Walking through the mutants of a minibinder against a Bradyrhizobium SOS repressor

The target is the SOS response transcriptional repressor from Bradyrhizobium, possibly just one domain of it. Repressors of this family hold DNA-damage response genes silent until damage occurs.

Target sequence: MSQKSGEHTGRQSFTDKQGRYLAFIYVYSHMFGRPPAETDMQRHFRVSPPSVHQMVVTLERNGLIRRQPGVARSIELLVSPEALPILEWLEINPSKSL

The surface the binder covers is mostly helical. Its middle is greasy, with A23, F24, Y26 and V27 on one helix and M31 and F32 near that helix's end. Around this lie polar and charged residues (D16, R20, H30, H44), and to one side a stretch running from P81 to E88.

The binder is an 83-residue helical minibinder that meets this surface with helix 1 and helix 4.

Starting sequence: QLSRKTKERVVKLLEILKRIVKKRYGDERLARDIEELIEAIKSGSGSPSDYVSMLARMMERVRNNPMLYEFIRVLKDFIKEQQ

Computed backbone of the complex, before any changes:
Amino acid sequence: MSQKSGEHTGRQSFTDKQGRYLAFIYVYSHMFGRPPAETDMQRHFRVSPPSVHQMVVTLERNGLIRRQPGVARSIELLVSPEALPILEWLEINPSKSL
Amino acid sequence: QLSRKTKERVVKLLEILKRIVKKRYGDERLARDIEELIEAIKSGSGSPSDYVSMLARMMERVRNNPMLYEFIRVLKDFIKEQQ
């Protein structure tokens, strides 16, 4: 639906690729009770270790995740409404404008 | 069949997916299909391979939405691996 050009002001945007990673992190974390390691993402997406790492750094830089550098499985999706693009992704998706 | 713990986790994720589909995308038909899957899993109706097939069809309906596609794909692969 390309209804309102320039609409969605105030919504967190992310690329298609970033959205795929956010979805994986979210679903994996809920299913296994802990965040994925980078190797889980390498296996799932069939991409190289440097590619996964660069994506993780990009997601962190964009405020979509939090993590502890050098600590495996430390990825946290930001879940607070005030801090989280993922909540905008989950809560304010334009169900009615479609 | 799926374990109780697996059912609970999958159903929780499907409830979230249903809300996204309905609220963000206004797709009442897909939301209804997700609800039917939730009820089948809760009741033990159908097999895990039936659930995988239902999820695969939902993936095709959302193939132009990479985030929804991936959400459903991870669920599908998880259930498939439980067999």
């Amino acid at each position: 639906m390309s209804q309102k050009s320039g609409e969605h002001t105030g919504r967190q945007s992310f690329t298609d690729k970033q959205g795929r990673y956010l979805a994986f992190i979210y679903v994996y974390s809920h299913m296994f009770g802990r965040p994925p390691a980078e190797t889980d993402m390498q296996r799932h997406f069939r991409v190289s270790p440097p590619s996964v790492h660069q994506m993780v750094v990009t997601l962190e830089r964009n405020g979509l995740i939090r993590r502890q550098p050098g600590v495996a499985r430390s990825i946290e999706l930001l879940v607070s409404p005030e801090a989280l693009p993922i909540l905008e992704w989950l809560e304010i998706n334009p169900s009615k404008s479609l | 069949q799926l374990s109780r713990k697996t059912k609970e986790r999958v159903v929780k994720l499907l409830e979230i997916l249903k809300r996204i589909v309905k609220k963000r995308y206004g797709d009442e038909r897909l939301a209804r299909d997700i609800e039917e899957l939730i009820e089948a899993i809760k009741s033990g109706s159908g097999s895990p391979s039936d659930y995988v097939s239902m999820l695969a069809r939902m993936m095709e309906r959302v193939r132009n939405n990479p985030m929804l596609y991936e959400f459903i794909r991870v669920l599908k692969d998880f259930i498939k691996e439980q067999q």

In the starting model, helix 1 places R9, L13 and I16 along Y26, V27, H30 and M31. Helix 4 places P66 and M67 near D16, F14 and G19, E70 and R73 near R20 and H44, and F71, V74 and F78 over the greasy middle. All structures here are computer models, and all binding effects are predictions made by scoring those modelled interfaces; nothing was measured.

The first mutant is K12S/P66N. In the starting design, K12 on helix 1 only grazes the target's H30, while P66, at the start of helix 4, rests against D16 and R20. Predicted affinity diminishes versus the current lead, so the starting design stays. Yet S12 now hydrogen-bonds to H30, and N66 hydrogen-bonds to D16 while still touching R20. The binder also shifts in its pose, and the contacts alone don't explain the loss.

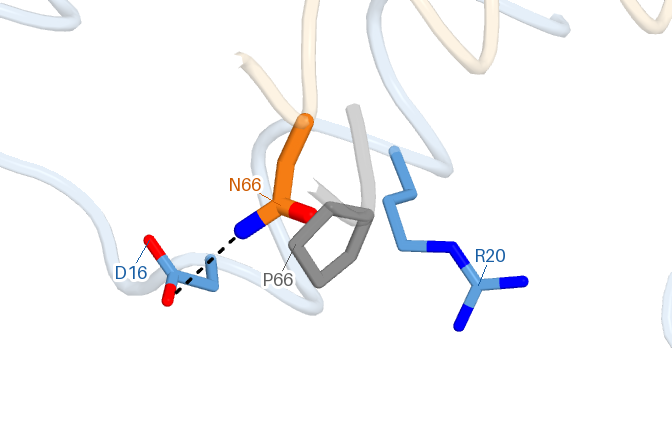
P66N beside the target's D16 and R20, with the old side chain in gray, the new one in orange and the target's residues in blue. These views use one predicted model apiece and draw its polar contacts as dashes; a bond that most other predictions lack is treated as absent in the text.

Next comes I20F/R73Q. I20, on helix 1, has no lasting contact with the target; R73, on helix 4, hydrogen-bonds to H44 and sits near the like-charged R20. Relative to the current lead, the mutant's predicted interaction is neither stronger nor weaker, and the lead is kept. F20 reaches P85, whereas Q73 merely brushes H44. A new contact on one helix may be offsetting a lost one on the other.

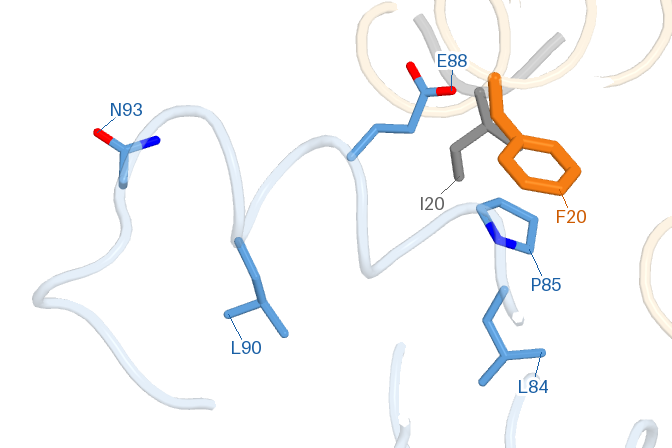
I20F near the target's P85, with L84, E88, L90 and N93 also drawn.

The mutant R9K/V74T changes one residue on each helix. R9 packs against M31 and hydrogen-bonds to its backbone; V74 packs against F24, V27 and H44. Predicted binding improves, and both mutations are carried forward. K9 keeps the bond to M31's backbone, and its own backbone now bonds to H30. T74 still covers F24 and V27 and adds a hydrogen bond to H44, a plausible benefit of placing a small polar group beside a histidine. The pose shifts too, and the two mutations can't be credited separately.

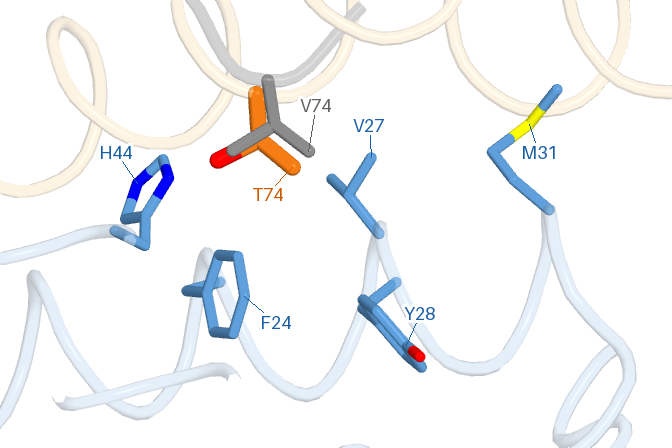
V74T facing the target's H44, F24 and V27, with Y28 and M31 nearby.

In the new lead, K12 packs against H30, and F71 on helix 4 lies on Y26 and V27. The mutant K12E/F71Y alters both. There is reason to expect about the same binding strength, neither stronger nor weaker, so the lead doesn't change. E12 hydrogen-bonds to H30, although K9's backbone loses its own bond there. Y71 touches the same two residues as before, probably because tyrosine keeps the aromatic ring.

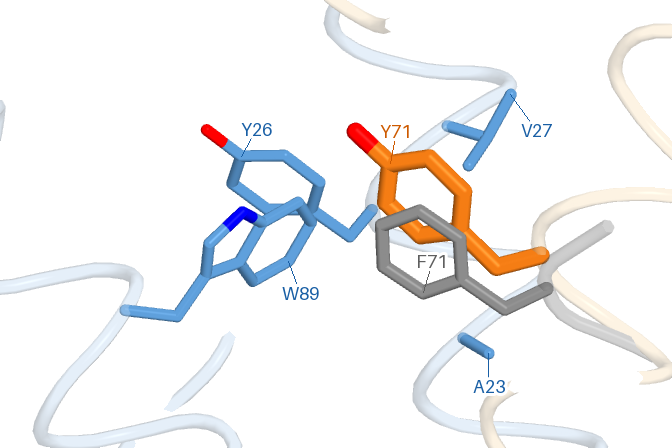
F71Y over the target's Y26 and V27, with A23 and W89 also drawn.

L13R/M67G touches two greasy positions. L13, on helix 1, packs against Y26, V27, H30 and M31; M67, on helix 4, packs against F14, G19 and I86. The way I see it, the prediction is a large loss for binding, and the lead stays. R13 holds on to H30 and M31 but leaves Y26 and V27, and G67 only skims G19 and A23. Contacts from K9 and K12 to H30, and from I16 to Y26, also disappear, while L75 gains M31. A charge in a greasy patch and a glycine with no side chain to fill space are both likely contributors.

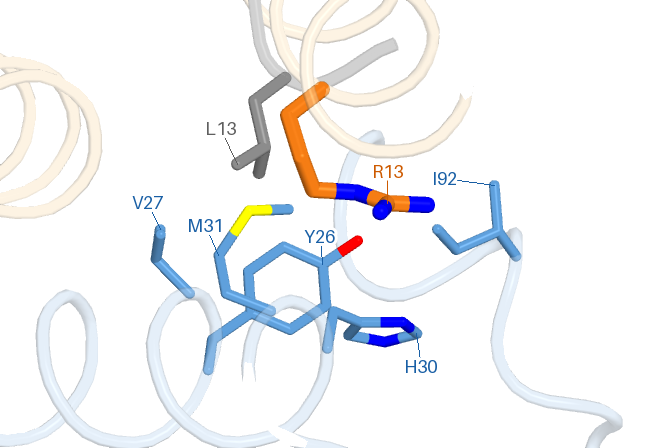
L13R against the target's Y26, V27, H30 and M31, with I92 nearby.

The mutant R19M/E70F removes two charges. R19, on helix 1, lightly touches E88. E70, on helix 4, forms a salt bridge with R20, hydrogen-bonds to H44 and packs against F45. Predicted affinity falls far below that of the current lead, which is retained. The model gives no trustworthy pose, so new contacts can't be read. One likely factor is that phenylalanine can't replace glutamate's negative charge opposite R20.

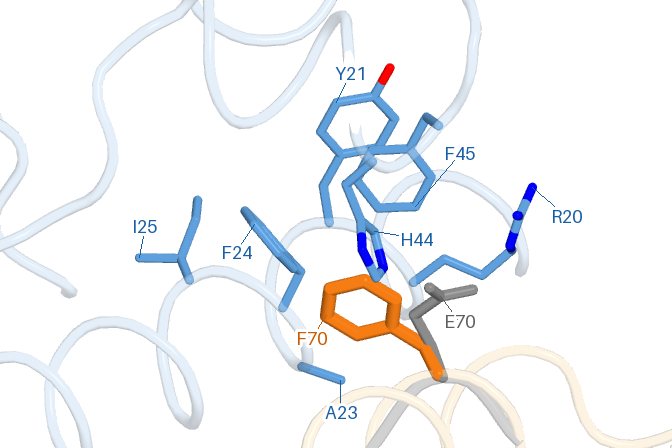
E70F laid onto the earlier design's pose, near the target's R20, H44 and F45, with Y21, A23, F24 and I25 also drawn.

R24E/T74N pairs a change near the end of helix 1, where R24 grazes P85, with one at T74, which packs on F24 and V27 and hydrogen-bonds to H44. Relative to the current lead, the predicted interaction is much weaker, and the lead remains. Again no reliable pose emerges, so the contacts offer no explanation. Asparagine is polar, as threonine is, so polarity alone may not be enough at 74.

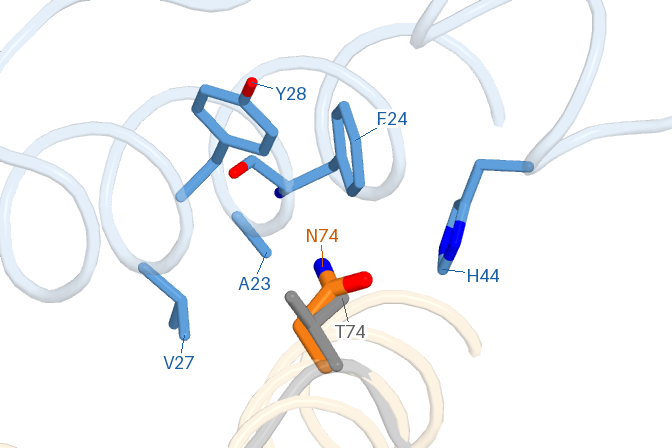
T74N laid onto the earlier design's pose, near the target's F24, V27 and H44, with A23 and Y28 also drawn.

In L13F/F78V, a larger side chain replaces L13 on helix 1, and a smaller one replaces F78, which packs against M31 and F32 from helix 4. Predicted binding worsens greatly, and the lead is unchanged. F13 keeps V27 and M31 but loses Y26 and H30, and V78 has no stable contact at all. The pose moves, and K9 and K12 let go of H30. Valine is probably too small to fill phenylalanine's place, though the effect of L13F can't be separated out.

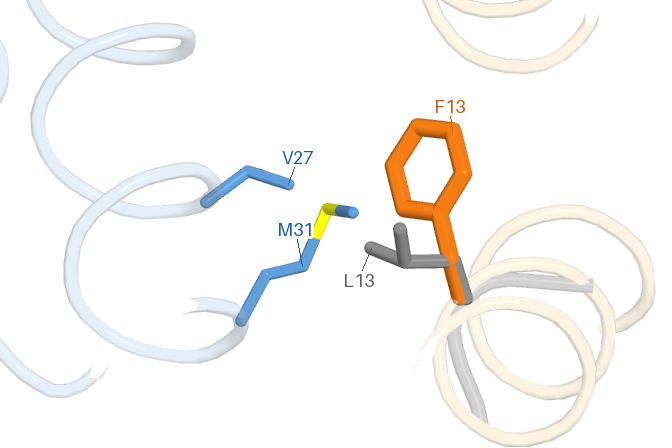
L13F in its new pose, with the old binder laid over it, beside the target's V27 and M31.

The mutant A56E/E70T combines A56 on helix 3, which doesn't touch the target, with E70 and its salt bridge to R20 and hydrogen bond to H44. There is reason to expect much weaker binding, so the lead stays in place. E56 makes no contact either. T70 packs against R20, A23, F24 and F45, but both polar interactions are gone. Uncharged threonine can't form the salt bridge, and the extra packing doesn't appear to make up for it.

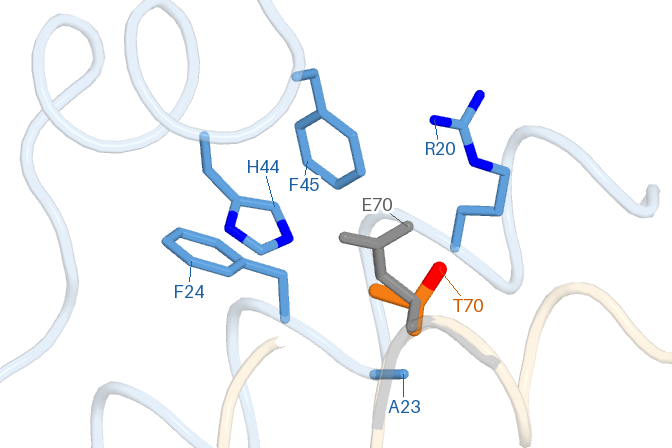
E70T among the target's R20, A23, F24 and F45, with H44 nearby.

T74L/F78V sits entirely on helix 4. T74 packs on F24 and V27 and hydrogen-bonds to H44; F78 packs on M31 and F32. The way I see it, this too is predicted to be a large loss for binding, and the lead is kept. L74 touches more of the target, including Y28 and H44, and V78 still reaches M31 and F32. But the hydrogen bond to H44 is lost, since leucine's side chain can't make one, and K9 and K12 lose H30 as the pose shifts.

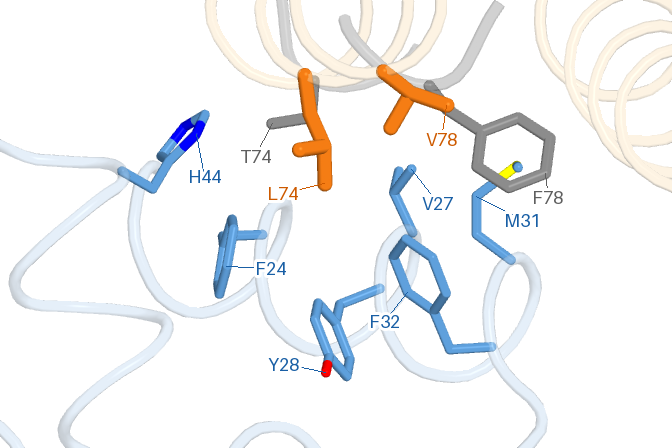
T74L and F78V near the target's F24, V27, Y28, M31, F32 and H44.

The mutant E70D/R73K keeps the charge at both positions. E70 has its bonds to R20 and H44, and R73 hydrogen-bonds to H44. Predicted affinity drops far below the current lead, which doesn't change. No dependable pose results. Charge is preserved, so it can't be the whole story; aspartate's shorter side chain may matter, but the pairing leaves this open.

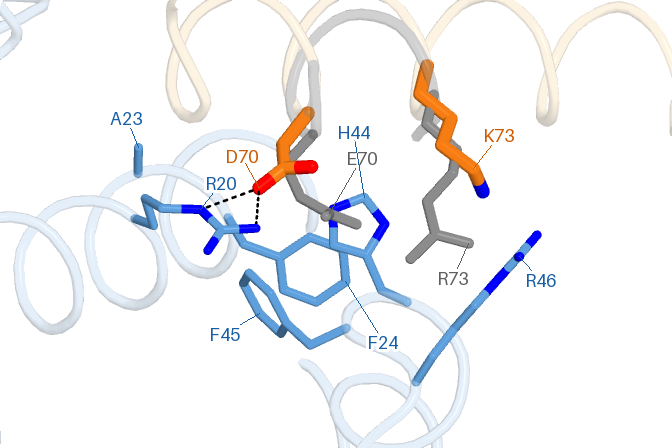
E70D and R73K near the target's R20, H44 and F45, with A23, F24 and R46 also drawn.

F71M/D77G follows, also on helix 4. F71 lies on Y26 and V27, and D77 just brushes H44. Relative to the current lead, the predicted interaction is about equally strong, and the lead stays. M71 covers Y26 and V27 and adds A23, while G77 touches nothing. T74 gains packing on H44, but L13 and I16 lose Y26. Methionine, also large and nonpolar, seems able to stand in for phenylalanine.

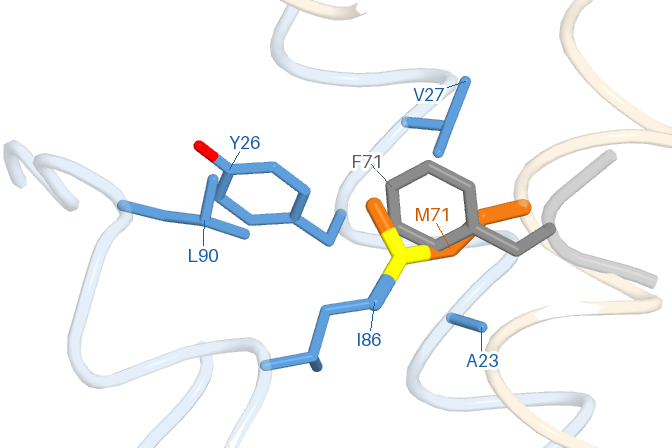
F71M over the target's A23, Y26 and V27, with I86 and L90 nearby.

In I16L/F71M, the same methionine comes with a change on helix 1, where I16 packs against Y26 and I92. Predicted binding improves, and both mutations join the lead. L16 touches Y26, P81 and E82, and M71 again covers A23, Y26 and V27. As the pose shifts, R19 forms a salt bridge with E82, M67 reaches L84 and L75 reaches M31. In exchange, L13 loses H30 and E70 loses its salt bridge with R20. The broader reach toward P81 and E82 is a likely reason. F71M merely held alongside D77G, which hints that I16L matters without proving it.

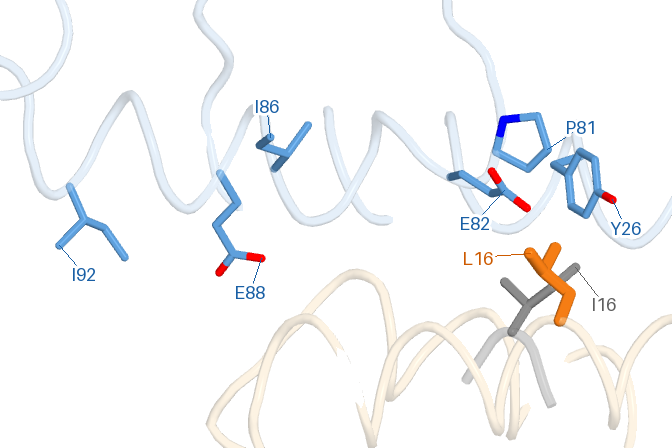
I16L near the target's Y26, P81 and E82, with I86, E88 and I92 also drawn.

The mutant G44A/R73E pairs a loop residue, G44, which doesn't touch the target, with R73, which packs on H44 and hydrogen-bonds to it. There is reason to expect weaker binding, and the lead is retained. A44 makes no contact, and E73 makes none that lasts. T74 loses its bond to H44, and L13 loses M31. Reversing the charge at 73 is a plausible cause.

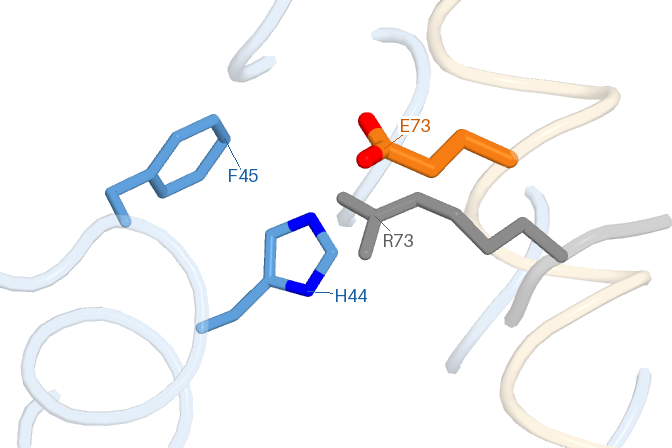
R73E near the target's H44 and F45.

E70T/M71Y changes neighbors on helix 4. In the current lead, E70 packs against R20, A23 and F45 and hydrogen-bonds to H44, and M71 covers A23, Y26 and V27. The way I see it, the mutant is predicted to be a large loss for binding, so the lead holds its place. T70 keeps its packing and adds F24, but loses H44; Y71 keeps Y26 and V27. The pose shifts, L13 regains H30, and L16, R73 and L75 lose E82, the bond to H44 and M31, respectively. The missing bond from residue 70 to H44 is a likely part of the cause.

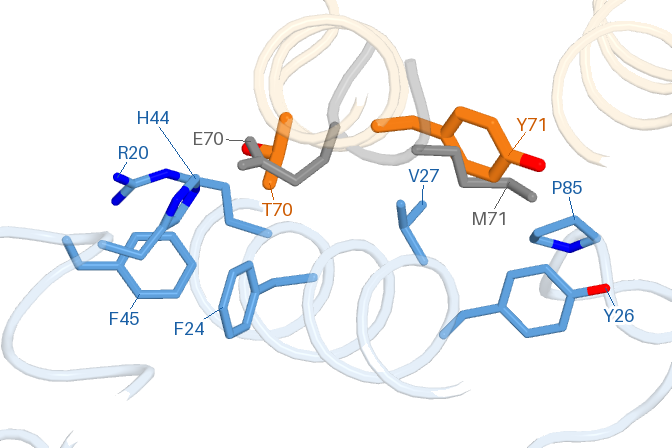
E70T and M71Y near the target's R20, F24, Y26, V27, H44 and F45, with P85 also drawn.

With V10L/E70T, the partner is V10 on helix 1, which barely meets M31, while E70 has the contacts just described. Predicted affinity is far lower than the current lead's, and the lead stays. L10 makes the same faint contact as V10. T70 retains only F24, and in the shifted pose L13 and L16 both leave Y26. Threonine is smaller than glutamate and uncharged, which may explain the lost grip.

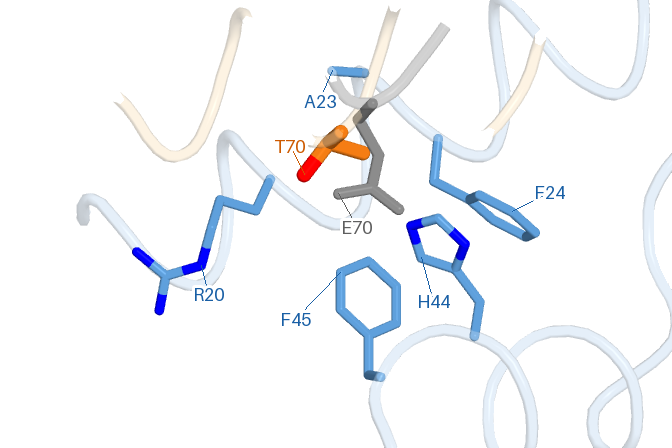
E70T near the target's F24, with R20, A23, H44 and F45 also drawn.

The mutant K23R/M67A involves K23 on helix 1, which has no target contact, and M67, which packs on F14, G19 and L84. Relative to the current lead, the predicted interaction is neither stronger nor weaker, and no change is carried forward. R23 still touches nothing, and A67 keeps only L84. However, N65 now packs on P85 and hydrogen-bonds to its backbone, which may compensate for the smaller side chain.

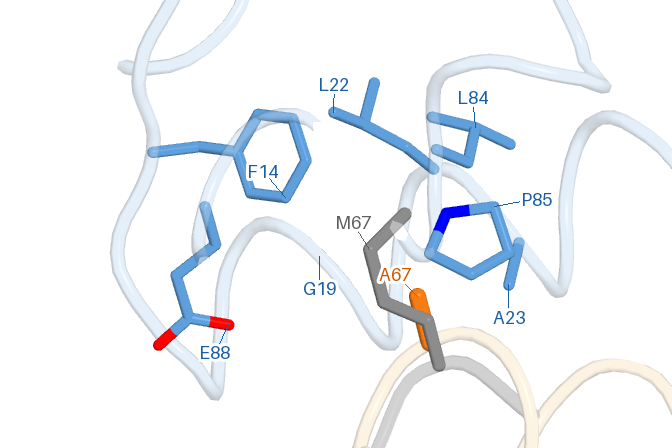
M67A near the target's L84, F14 and G19, with L22, A23, P85 and E88 also drawn.

T6N/E70T joins T6, a helix 1 residue away from the target, to E70, which packs on R20, A23 and F45 and hydrogen-bonds to H44. Predicted binding worsens greatly, and the lead remains. N6 makes no contact, and T70 packs only on A23 and F24. R73 and T74 lose their bonds to H44, and L16 loses E82. Without glutamate's charged side chain, the polar contacts around H44 seem to come apart.

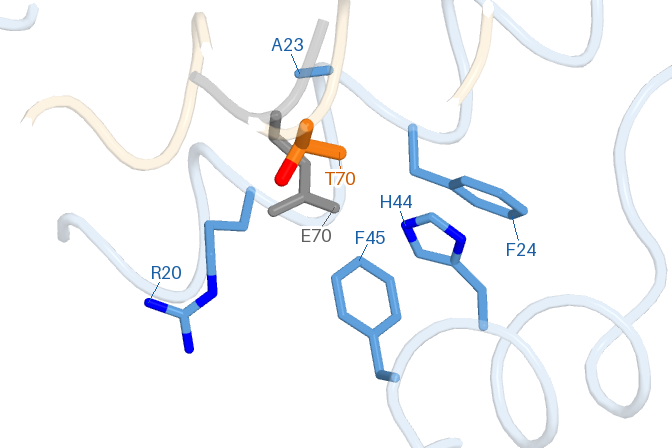
E70T near the target's A23 and F24, with R20, H44 and F45 also drawn.

In N65W/R73H, N65 is a loop residue with no lasting contact, and R73 packs on H44 and hydrogen-bonds to it. There is reason to expect roughly unchanged binding, so the lead stands. W65 finds no partner. H73 still packs on H44 without the hydrogen bond; T74 also loses its bond there, L13 loses Y26 and L16 loses E82. The contacts don't explain why so many losses cost so little.

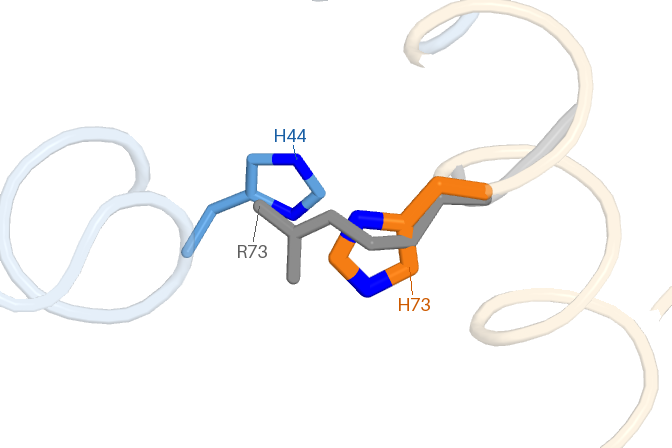
R73H in its new pose, with the old binder laid over it, beside the target's H44.

That was the last mutant. The best design overall is the lead carrying R9K/I16L/F71M/V74T, and it is predicted to bind better than the starting design.

Final sequence: QLSRKTKEKVVKLLELLKRIVKKRYGDERLARDIEELIEAIKSGSGSPSDYVSMLARMMERVRNNPMLYEMIRTLKDFIKEQQ

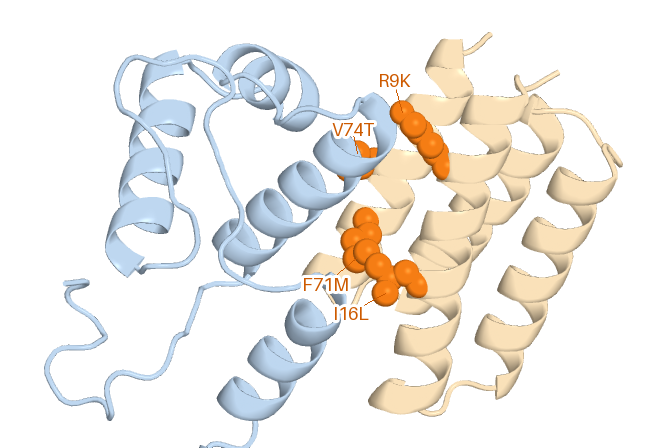
The whole final complex, with the target in pale blue, the binder in pale orange and the side chains that differ from the start as orange spheres.

What does this target want from a binder? The predictions favor a glutamate at 70 above all. Threonine there goes with a large loss alongside four different partners, three of them at positions with little or no target contact, and phenylalanine and aspartate fare as badly in their own pairs. The final model has no salt bridge from E70 to R20, but E70 still packs on R20 and bonds to H44.

Over the greasy middle, the predictions favor leucine at 13 and phenylalanine at 78. Arginine or phenylalanine at 13, and valine at 78, appear only in mutants with large losses, though always beside another mutation. Position 71 is more forgiving: phenylalanine, tyrosine and methionine all appear workable, so a large, mostly nonpolar side chain is the need.

At 74, threonine suits the spot between F24, V27 and H44, while asparagine and leucine coincide with large losses. Its hydrogen bond to H44 may not be essential, since it vanishes in one mutant that holds. On helix 1, lysine at 9 and leucine at 16 belong to the improved pairs, reaching H30 and M31 in one case and P81 and E82 in the other, but neither was tested alone.

Position 73 tolerates glutamine or histidine in place of arginine, while glutamate there is best avoided. At 67, alanine holds and glycine is suspect, though glycine was tried only beside L13R. In short, the predictions favor well-filled greasy contacts on Y26, V27, M31 and F32, a glutamate facing R20 and H44, and caution about charge in the greasy center or undersized side chains at its edge.